The site on this target, a signal transduction protein with CBS domains from Candidatus Thermoplasmatota, mixed greasy and charged chemistry. Its loops exposed prolines and other nonpolar side chains close to lysines and aspartates, so a binder had to cover the former without stranding the latter away from water. All structures and binding effects described here were computed, and experiments would be needed to confirm them.

Target sequence: MKKVRDIRNLITPNASVVYENASLSKIAEEMIKDPKTTAVYVIDENKKLKGVIPLDELIQYIYYEYIPQDYIMYHFPLVLSNDATAQDIMLPPVYVKDTDTITDAFKKMFKNRMKEVPVVDEDMHVIGDLNMLELIMAWLSSVKNAD

Starting binder, a 76-residue minibinder that met the target with two helices: HSEELLEEIRRKVALLRKWFDVNVSALRLRYRIEMEENEAEGGDDEEAIAIEEEFQEFLEFYKEAYKRLLKKILSQ

In silico complex, binder last:
Amino acid sequence: MKKVRDIRNLITPNASVVYENASLSKIAEEMIKDPKTTAVYVIDENKKLKGVIPLDELIQYIYYEYIPQDYIMYHFPLVLSNDATAQDIMLPPVYVKDTDTITDAFKKMFKNRMKEVPVVDEDMHVIGDLNMLELIMAWLSSVKNAD
Amino acid sequence: HSEELLEEIRRKVALLRKWFDVNVSALRLRYRIEMEENEAEGGDDEEAIAIEEEFQEFLEFYKEAYKRLLKKILSQ
């Protein structure tokens, strides 16, 4: 069975990371550097993964004033300030490992509603990125190679 | 004014508490569902341990976030 390490470099080989104290604008800059990026990962001073910021969470923080109150789903702690940091808005650190099967990685991404997840080593350092586009590519390869 | 500040603090604390309660409740429901599914599929002990570990990690994340954000609100 193919593993995360077999596919993670095919489309999005590099992870987008910020430190816990990163400003909203710094997070936004990291998010837009590569058009395939849909998440930025938050690390501490020891470069260990602490959380994740999906694109759709970031945009809601930026444009919060334009979200009708009935649509707010309490995904983020609504302690709004201009000095919010990555640590304030991040979600729990969802991650995968190089040794995970593609199926197990998909299940984890699906249950956590993540389109992109960090790949970590045994020390929780971010060593790569897994995007759903890479899952699609792996499936496409299996269909084309089937007899 | 100080009365307006106290009212804003109370509002933010109430919103933070609601955020915490909603997310922890959803987490506990997901944990229960995942454990029930694991048992229905044969009760693999390694899978049960992994489900429990993820639950405890996410629960601790929300507890730490709550405490940190509460301190931030109260320091205003």

Each step mutated the working design, the best binder so far, and was compared with it. Mutations were always in the binder, and the residues they touched belonged to the target.

The first step changed F to T at position 61, R to A at 68 and L to V at 69. F61 had covered target residues M90 through P93, R68 had hydrogen-bonded to the Q87 backbone, and L69 had touched P77 and D88. Predicted affinity decreased sharply. The variant could not be placed reliably, perhaps because all three side chains had shrunk.

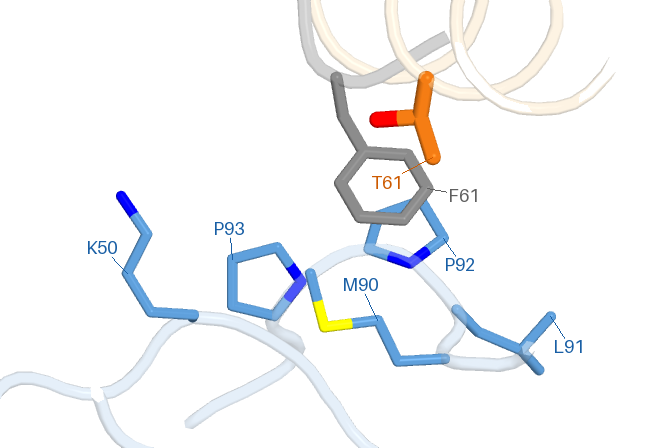
F to T at position 61 near target M90 through P93, with the old side chain gray, the new one orange and target residues blue. The close-ups each come from a single predicted structure, whose polar contacts are dashed; some don't hold up in repeat predictions, and the text doesn't count them.

Next came K to Q at position 18, which had rested against Y74, and F to Y at 58, which had covered P92 and V94. Predicted affinity was essentially unchanged, and the starting design stayed. Q18 shifted to M73, while Y58 still met P92, suggesting that either aromatic ring could serve there.

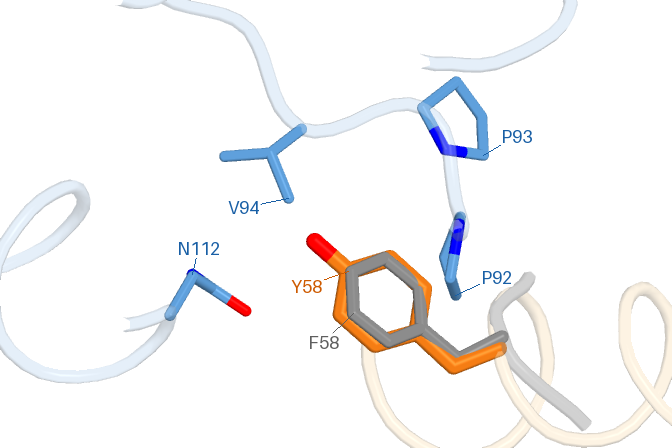
F to Y at position 58, with target P92, P93, V94 and N112.

The third step paired E to D at position 8, which had no lasting contact, with R to H at 68, the partner of Q87. Predicted affinity increased, making this the working design. H68 stayed against Q87 and hydrogen-bonded to D88, a plausible source of the gain, though binder E57 also reached Y95 and binder I73 met L78.

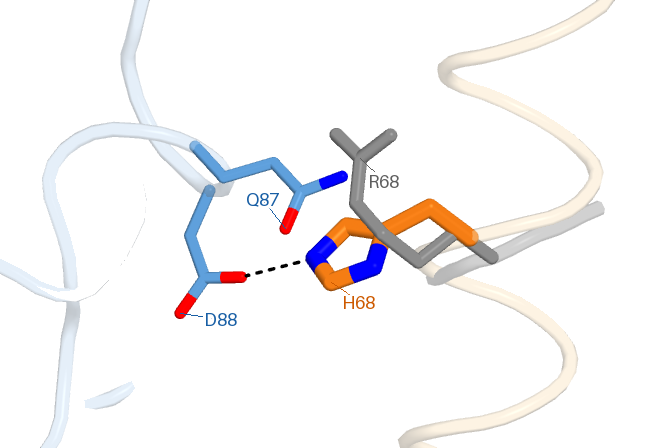
R to H at position 68, beside target Q87 and D88.

Step four changed W to F at position 19, Y to N at 62 and L to F at 69. These had touched F76 and P77, P92, and D88, respectively. A large decrease in predicted affinity followed. No dependable binding arrangement emerged, so reduced aromatic cover of the prolines was only a possible explanation.

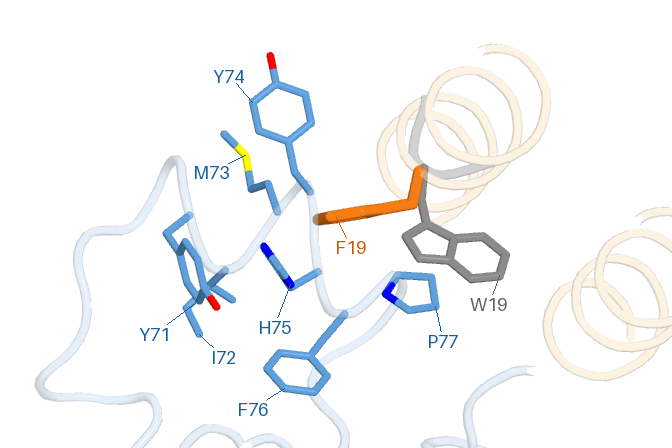
W to F at position 19, with the variant overlaid on the earlier pose near target Y74, F76 and P77.

Neither residue mutated in step five, E to Q at position 52 and A to Q at 65, had touched the target steadily. Predicted affinity increased, and both mutations were carried forward. Q52 remained uninvolved, but Q65 hydrogen-bonded to the Q87 backbone. Its longer, polar side chain probably bridged a gap that alanine could not.

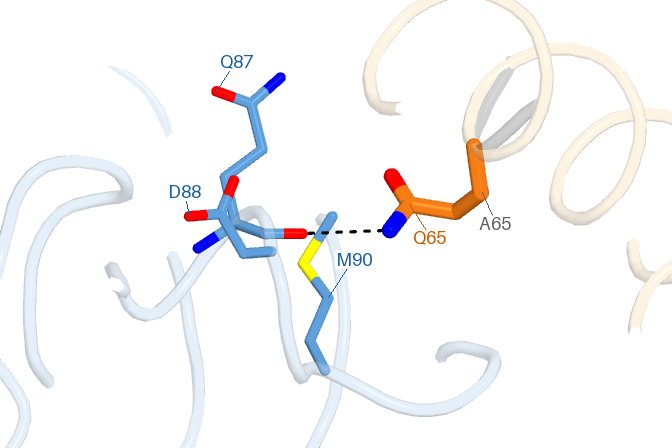
A to Q at position 65, with target Q87, D88 and M90.

Step six combined V to F at position 22, next to Y74, with F to G at 58 and F to A at 61, whose rings had spanned M90 through V94. Predicted affinity decreased steeply. F22 still met Y74, but G58 lost its contacts and A61 kept only P92. New salt bridges elsewhere apparently could not make up for uncovering this nonpolar stretch.

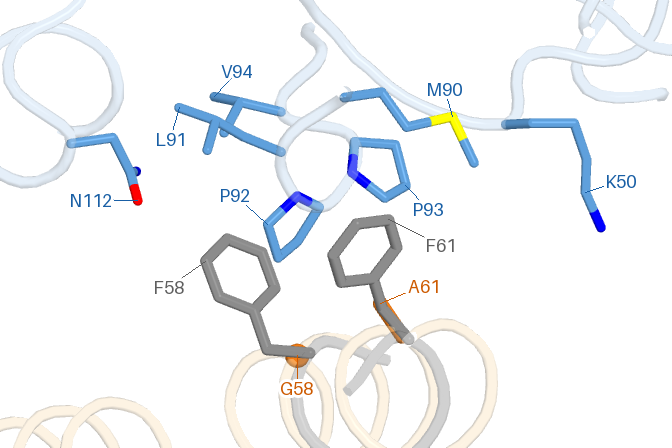
F to A at position 61 and F to G at 58, along target M90 through V94.

In step seven, H became T at position 68 and K became M at 72. Both had bonded to D88, the lysine through a salt bridge, and K72 had also hydrogen-bonded to the D83 backbone. The result was a large decrease in predicted affinity. T68 only grazed Q87, while M72 lay against V79 and D88 with no charge to offer. The aspartate had likely been deprived of its side-chain partners.

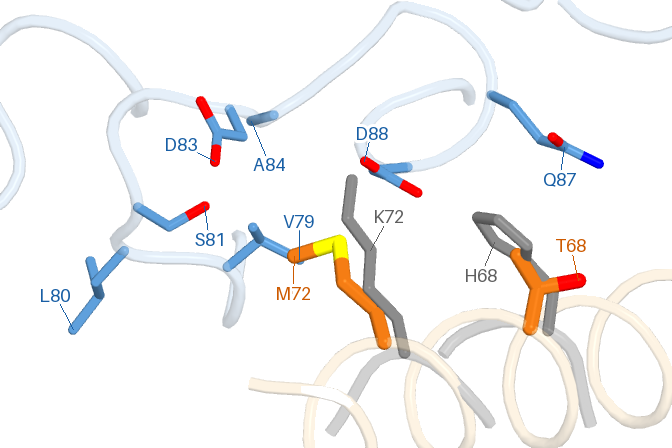
K to M at position 72 and H to T at 68, near target V79, D83, Q87 and D88.

Step eight introduced E to A at position 41, E to T at 57 and L to Y at 69. E41 had made no steady contact, E57 had hydrogen-bonded to Y95, and L69 had touched L78 and D88. Predicted affinity increased, and all three entered the working design. Y69 lay against F76, P77, L80 and D88 and hydrogen-bonded to the D88 backbone, a dual role suited to a ring bearing a hydroxyl. T57 met P93, binder K12 and I73 reached L80, and binder E64 paired with K50, so the credit may have been shared.

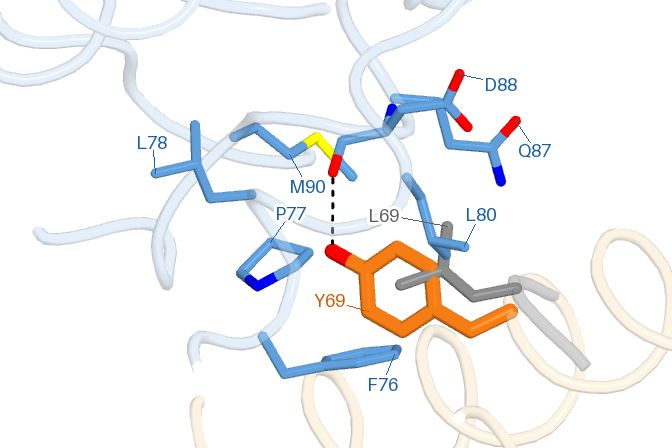
L to Y at position 69, among target F76, P77, L80 and D88.

The ninth step changed R to K at position 30, E to Q at 53 and E to L at 54. R30 had contacted K111 and N112, while the glutamates had formed salt bridges with K97 and K111, respectively. Predicted affinity decreased. K30 made hydrogen bonds in the same area and L54 leaned on Y95 and K108, but both salt bridges vanished, as did the one from binder E34. Removing acids opposite lysines was the likely cost.

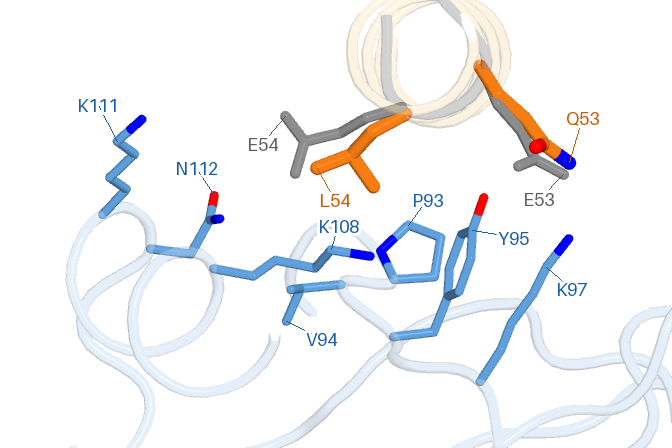
E to L at position 54 and E to Q at 53, facing target Y95, K97, K108 and K111.

L to F at position 16, a neighbor of F76, was then tried with R to Y at 30, which had hydrogen-bonded to N112. Predicted affinity decreased markedly. Y30 bonded to K111 instead, and F16 moved to P77 and L78. Binder W19 and Y69 both lost F76, suggesting that the bulkier residue at 16 had disturbed the surrounding fit.

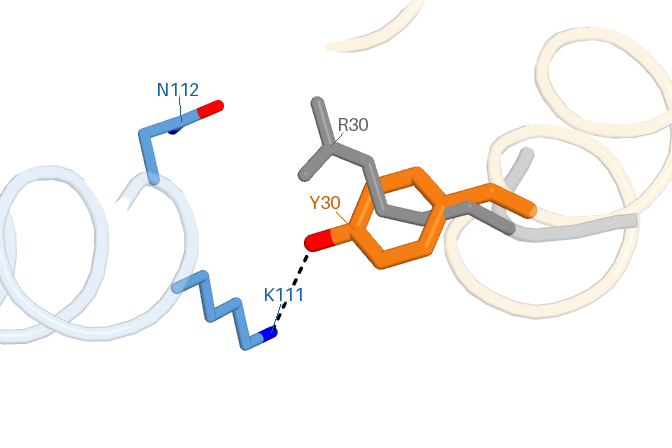
R to Y at position 30, beside target K111 and N112.

Step eleven made L to V at position 16, Y to D at 69 and K to R at 72. L16 and Y69 had shared F76, and K72 had paired with D88. This set decreased predicted affinity. R72 formed salt bridges with D83 and D88, but V16 and D69 both lost F76. An aspartate was probably a poor substitute for a ring beside nonpolar residues and another acid.

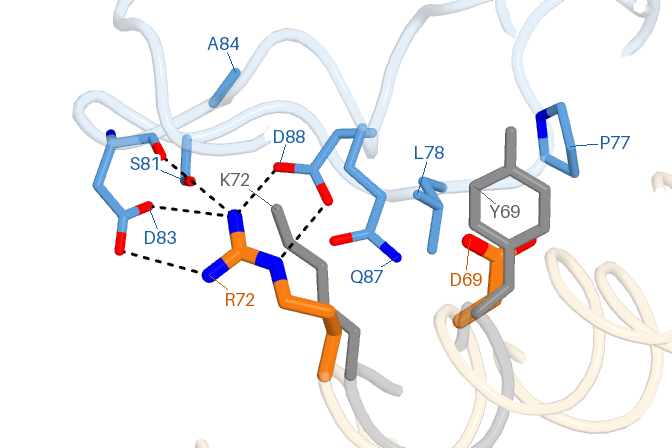
K to R at position 72 and Y to D at 69, near target P77, L78, D83 and D88.

The same contacts with F76 were involved in step twelve, with L to Q at position 16 and Y to H at 69. Predicted affinity decreased. H69 preserved the hydrogen bond to the D88 backbone but lost the nonpolar contacts, and Q16 merely brushed L78. The hydrogen bond alone did not seem sufficient.

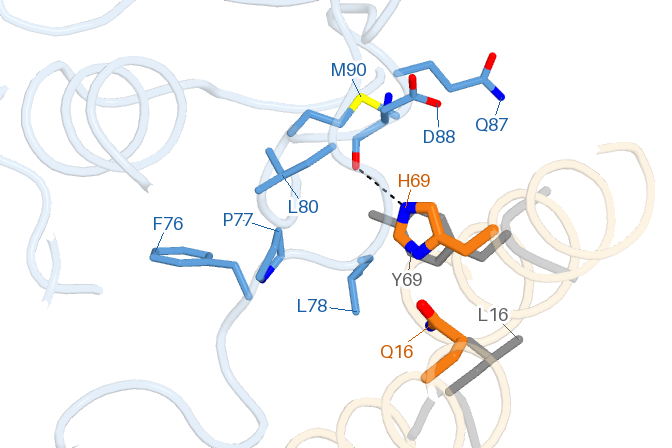
Y to H at position 69 and L to Q at 16, around target F76, P77, L80 and D88.

Step thirteen coupled Y to H at position 69, whose ring had reached F76 and L80, with E to D at 34, a salt-bridge partner of K111. Here too, predicted affinity decreased. D34 retained its bridge, whereas H69 held P77 and D88 but missed F76 and L80. That pointed to the smaller, more polar ring as the likelier cause.

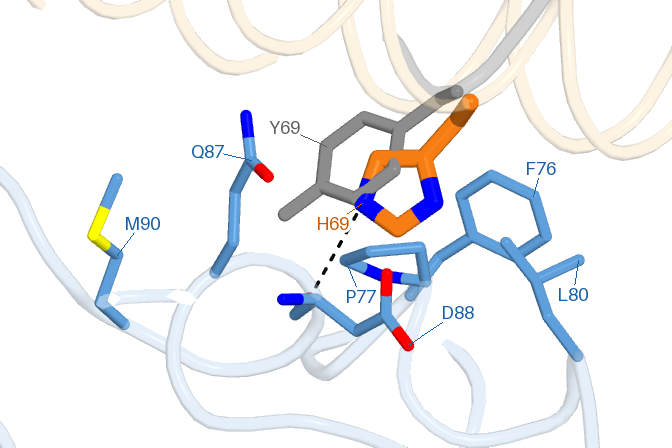
Y to H at position 69, with target F76, P77, L80 and D88.

Step fourteen changed F to Y at position 58, F to L at 61 and E to L at 64. The rings had covered M90 through V94, and E64 had paired with K50. Predicted affinity decreased greatly, and the complex could not be modelled with confidence. Since Y58 had been tolerated earlier, suspicion fell on losing the ring at 61 or the charge at 64.

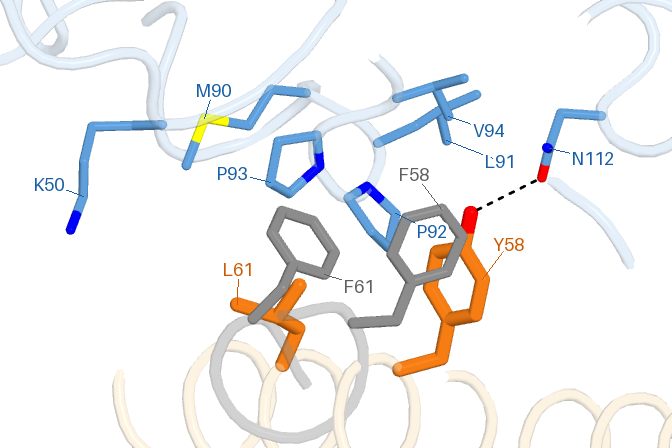
F to L at position 61 and F to Y at 58, near target M90 through V94.

In step fifteen, R became Q at position 30, Q became A at 65 and H became R at 68. These had hydrogen-bonded to N112, the Q87 backbone and D88, respectively. A decrease in predicted affinity resulted. R68 bonded to the Q87 backbone, but A65 made no steady contact and Q30 hardly reached K111. Undoing two previously adopted mutations probably contributed.

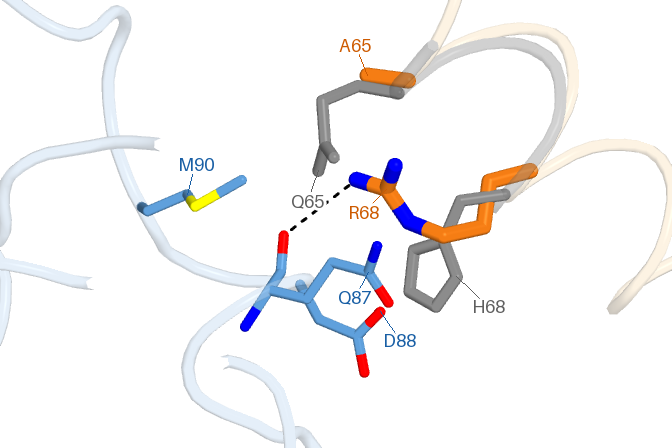
H to R at position 68 and Q to A at 65, beside target Q87, D88 and M90.

W to Q at position 19 and Y to I at 62 followed, replacing rings that had rested on F76 and P92. Predicted affinity decreased substantially. Q19 touched P77 instead, I62 had no lasting partner, and binder L16 also lost F76. Broad, flat side chains seemed better suited to these surfaces, although the two mutations were not separated.

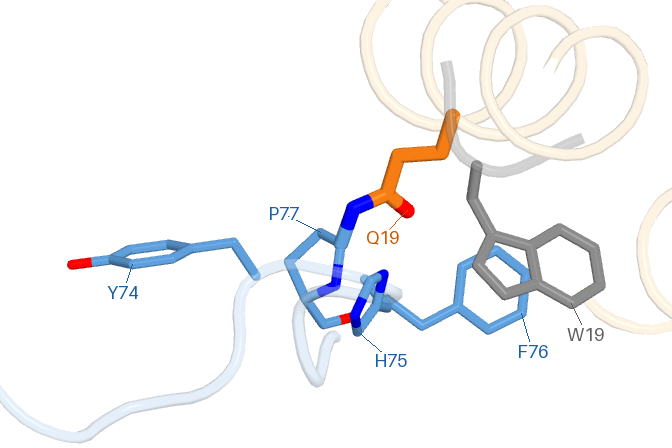
W to Q at position 19, near target Y74, H75, F76 and P77.

Step seventeen changed E to I at position 34, E to D at 53 and F to N at 58. The glutamates had paired with K111 and K97, and F58 had touched P92, V94 and N112. The decrease in predicted affinity was large. Both salt bridges disappeared, and N58 scarcely met P92. D53 kept its charge but was presumably too short to reach the lysine.

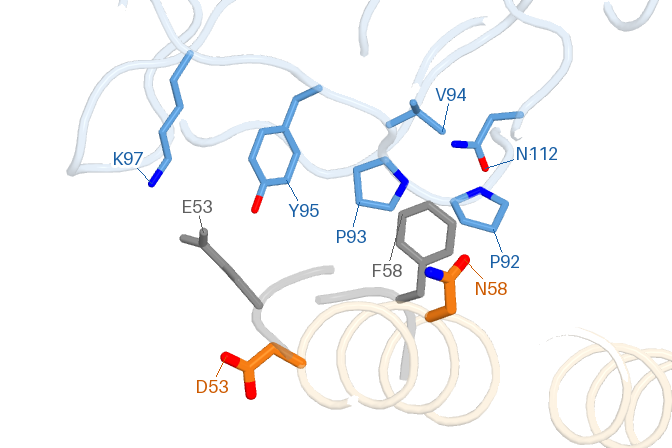
F to N at position 58 and E to D at 53, facing target P92, V94, K97 and N112.

The best design overall came from step eight, with a confidently modelled interface and a large increase in predicted affinity over the start. It carried D8, A41, Q52, T57, Q65, H68 and Y69.

Final sequence: HSEELLEDIRRKVALLRKWFDVNVSALRLRYRIEMEENEAAGGDDEEAIAIQEEFQTFLEFYKEQYKHYLKKILSQ

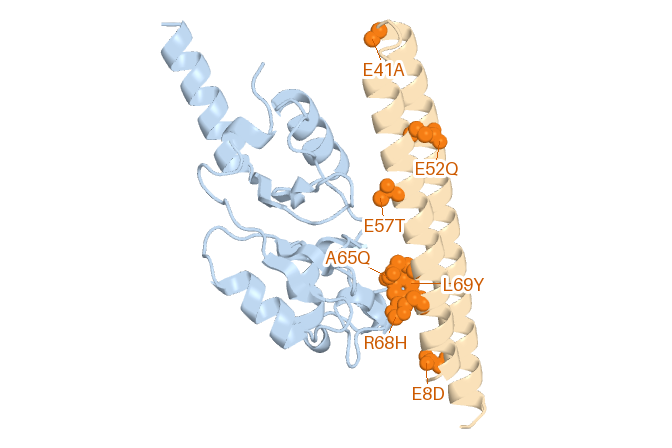
The final complex, with the target pale blue, the binder pale orange and side chains that differ from the start as orange spheres.

For this target, the predictions favored aromatic cover of two nonpolar patches, though most mutations were tested only in groups. Binder F58, F61 and Y62 covered the target's M90 to V94 stretch, with tyrosine also tolerated at 58. Binder L16, W19, Y69 and I73 gathered around the target's F76, where tyrosine at 69 offered both a broad ring and a hydrogen bond.

Around these patches, the predictions favored polar partners with enough reach: binder Q65, H68 and K72 for target Q87 and D88, binder R30 for target N112, and acids at binder positions 34, 53, 54 and 64 for target K111, K97 and K50. The changes to avoid were shrinking the aromatic residues, replacing the leucine at 16 and removing charges that formed salt bridges, since variants that did so consistently had lower predicted affinity.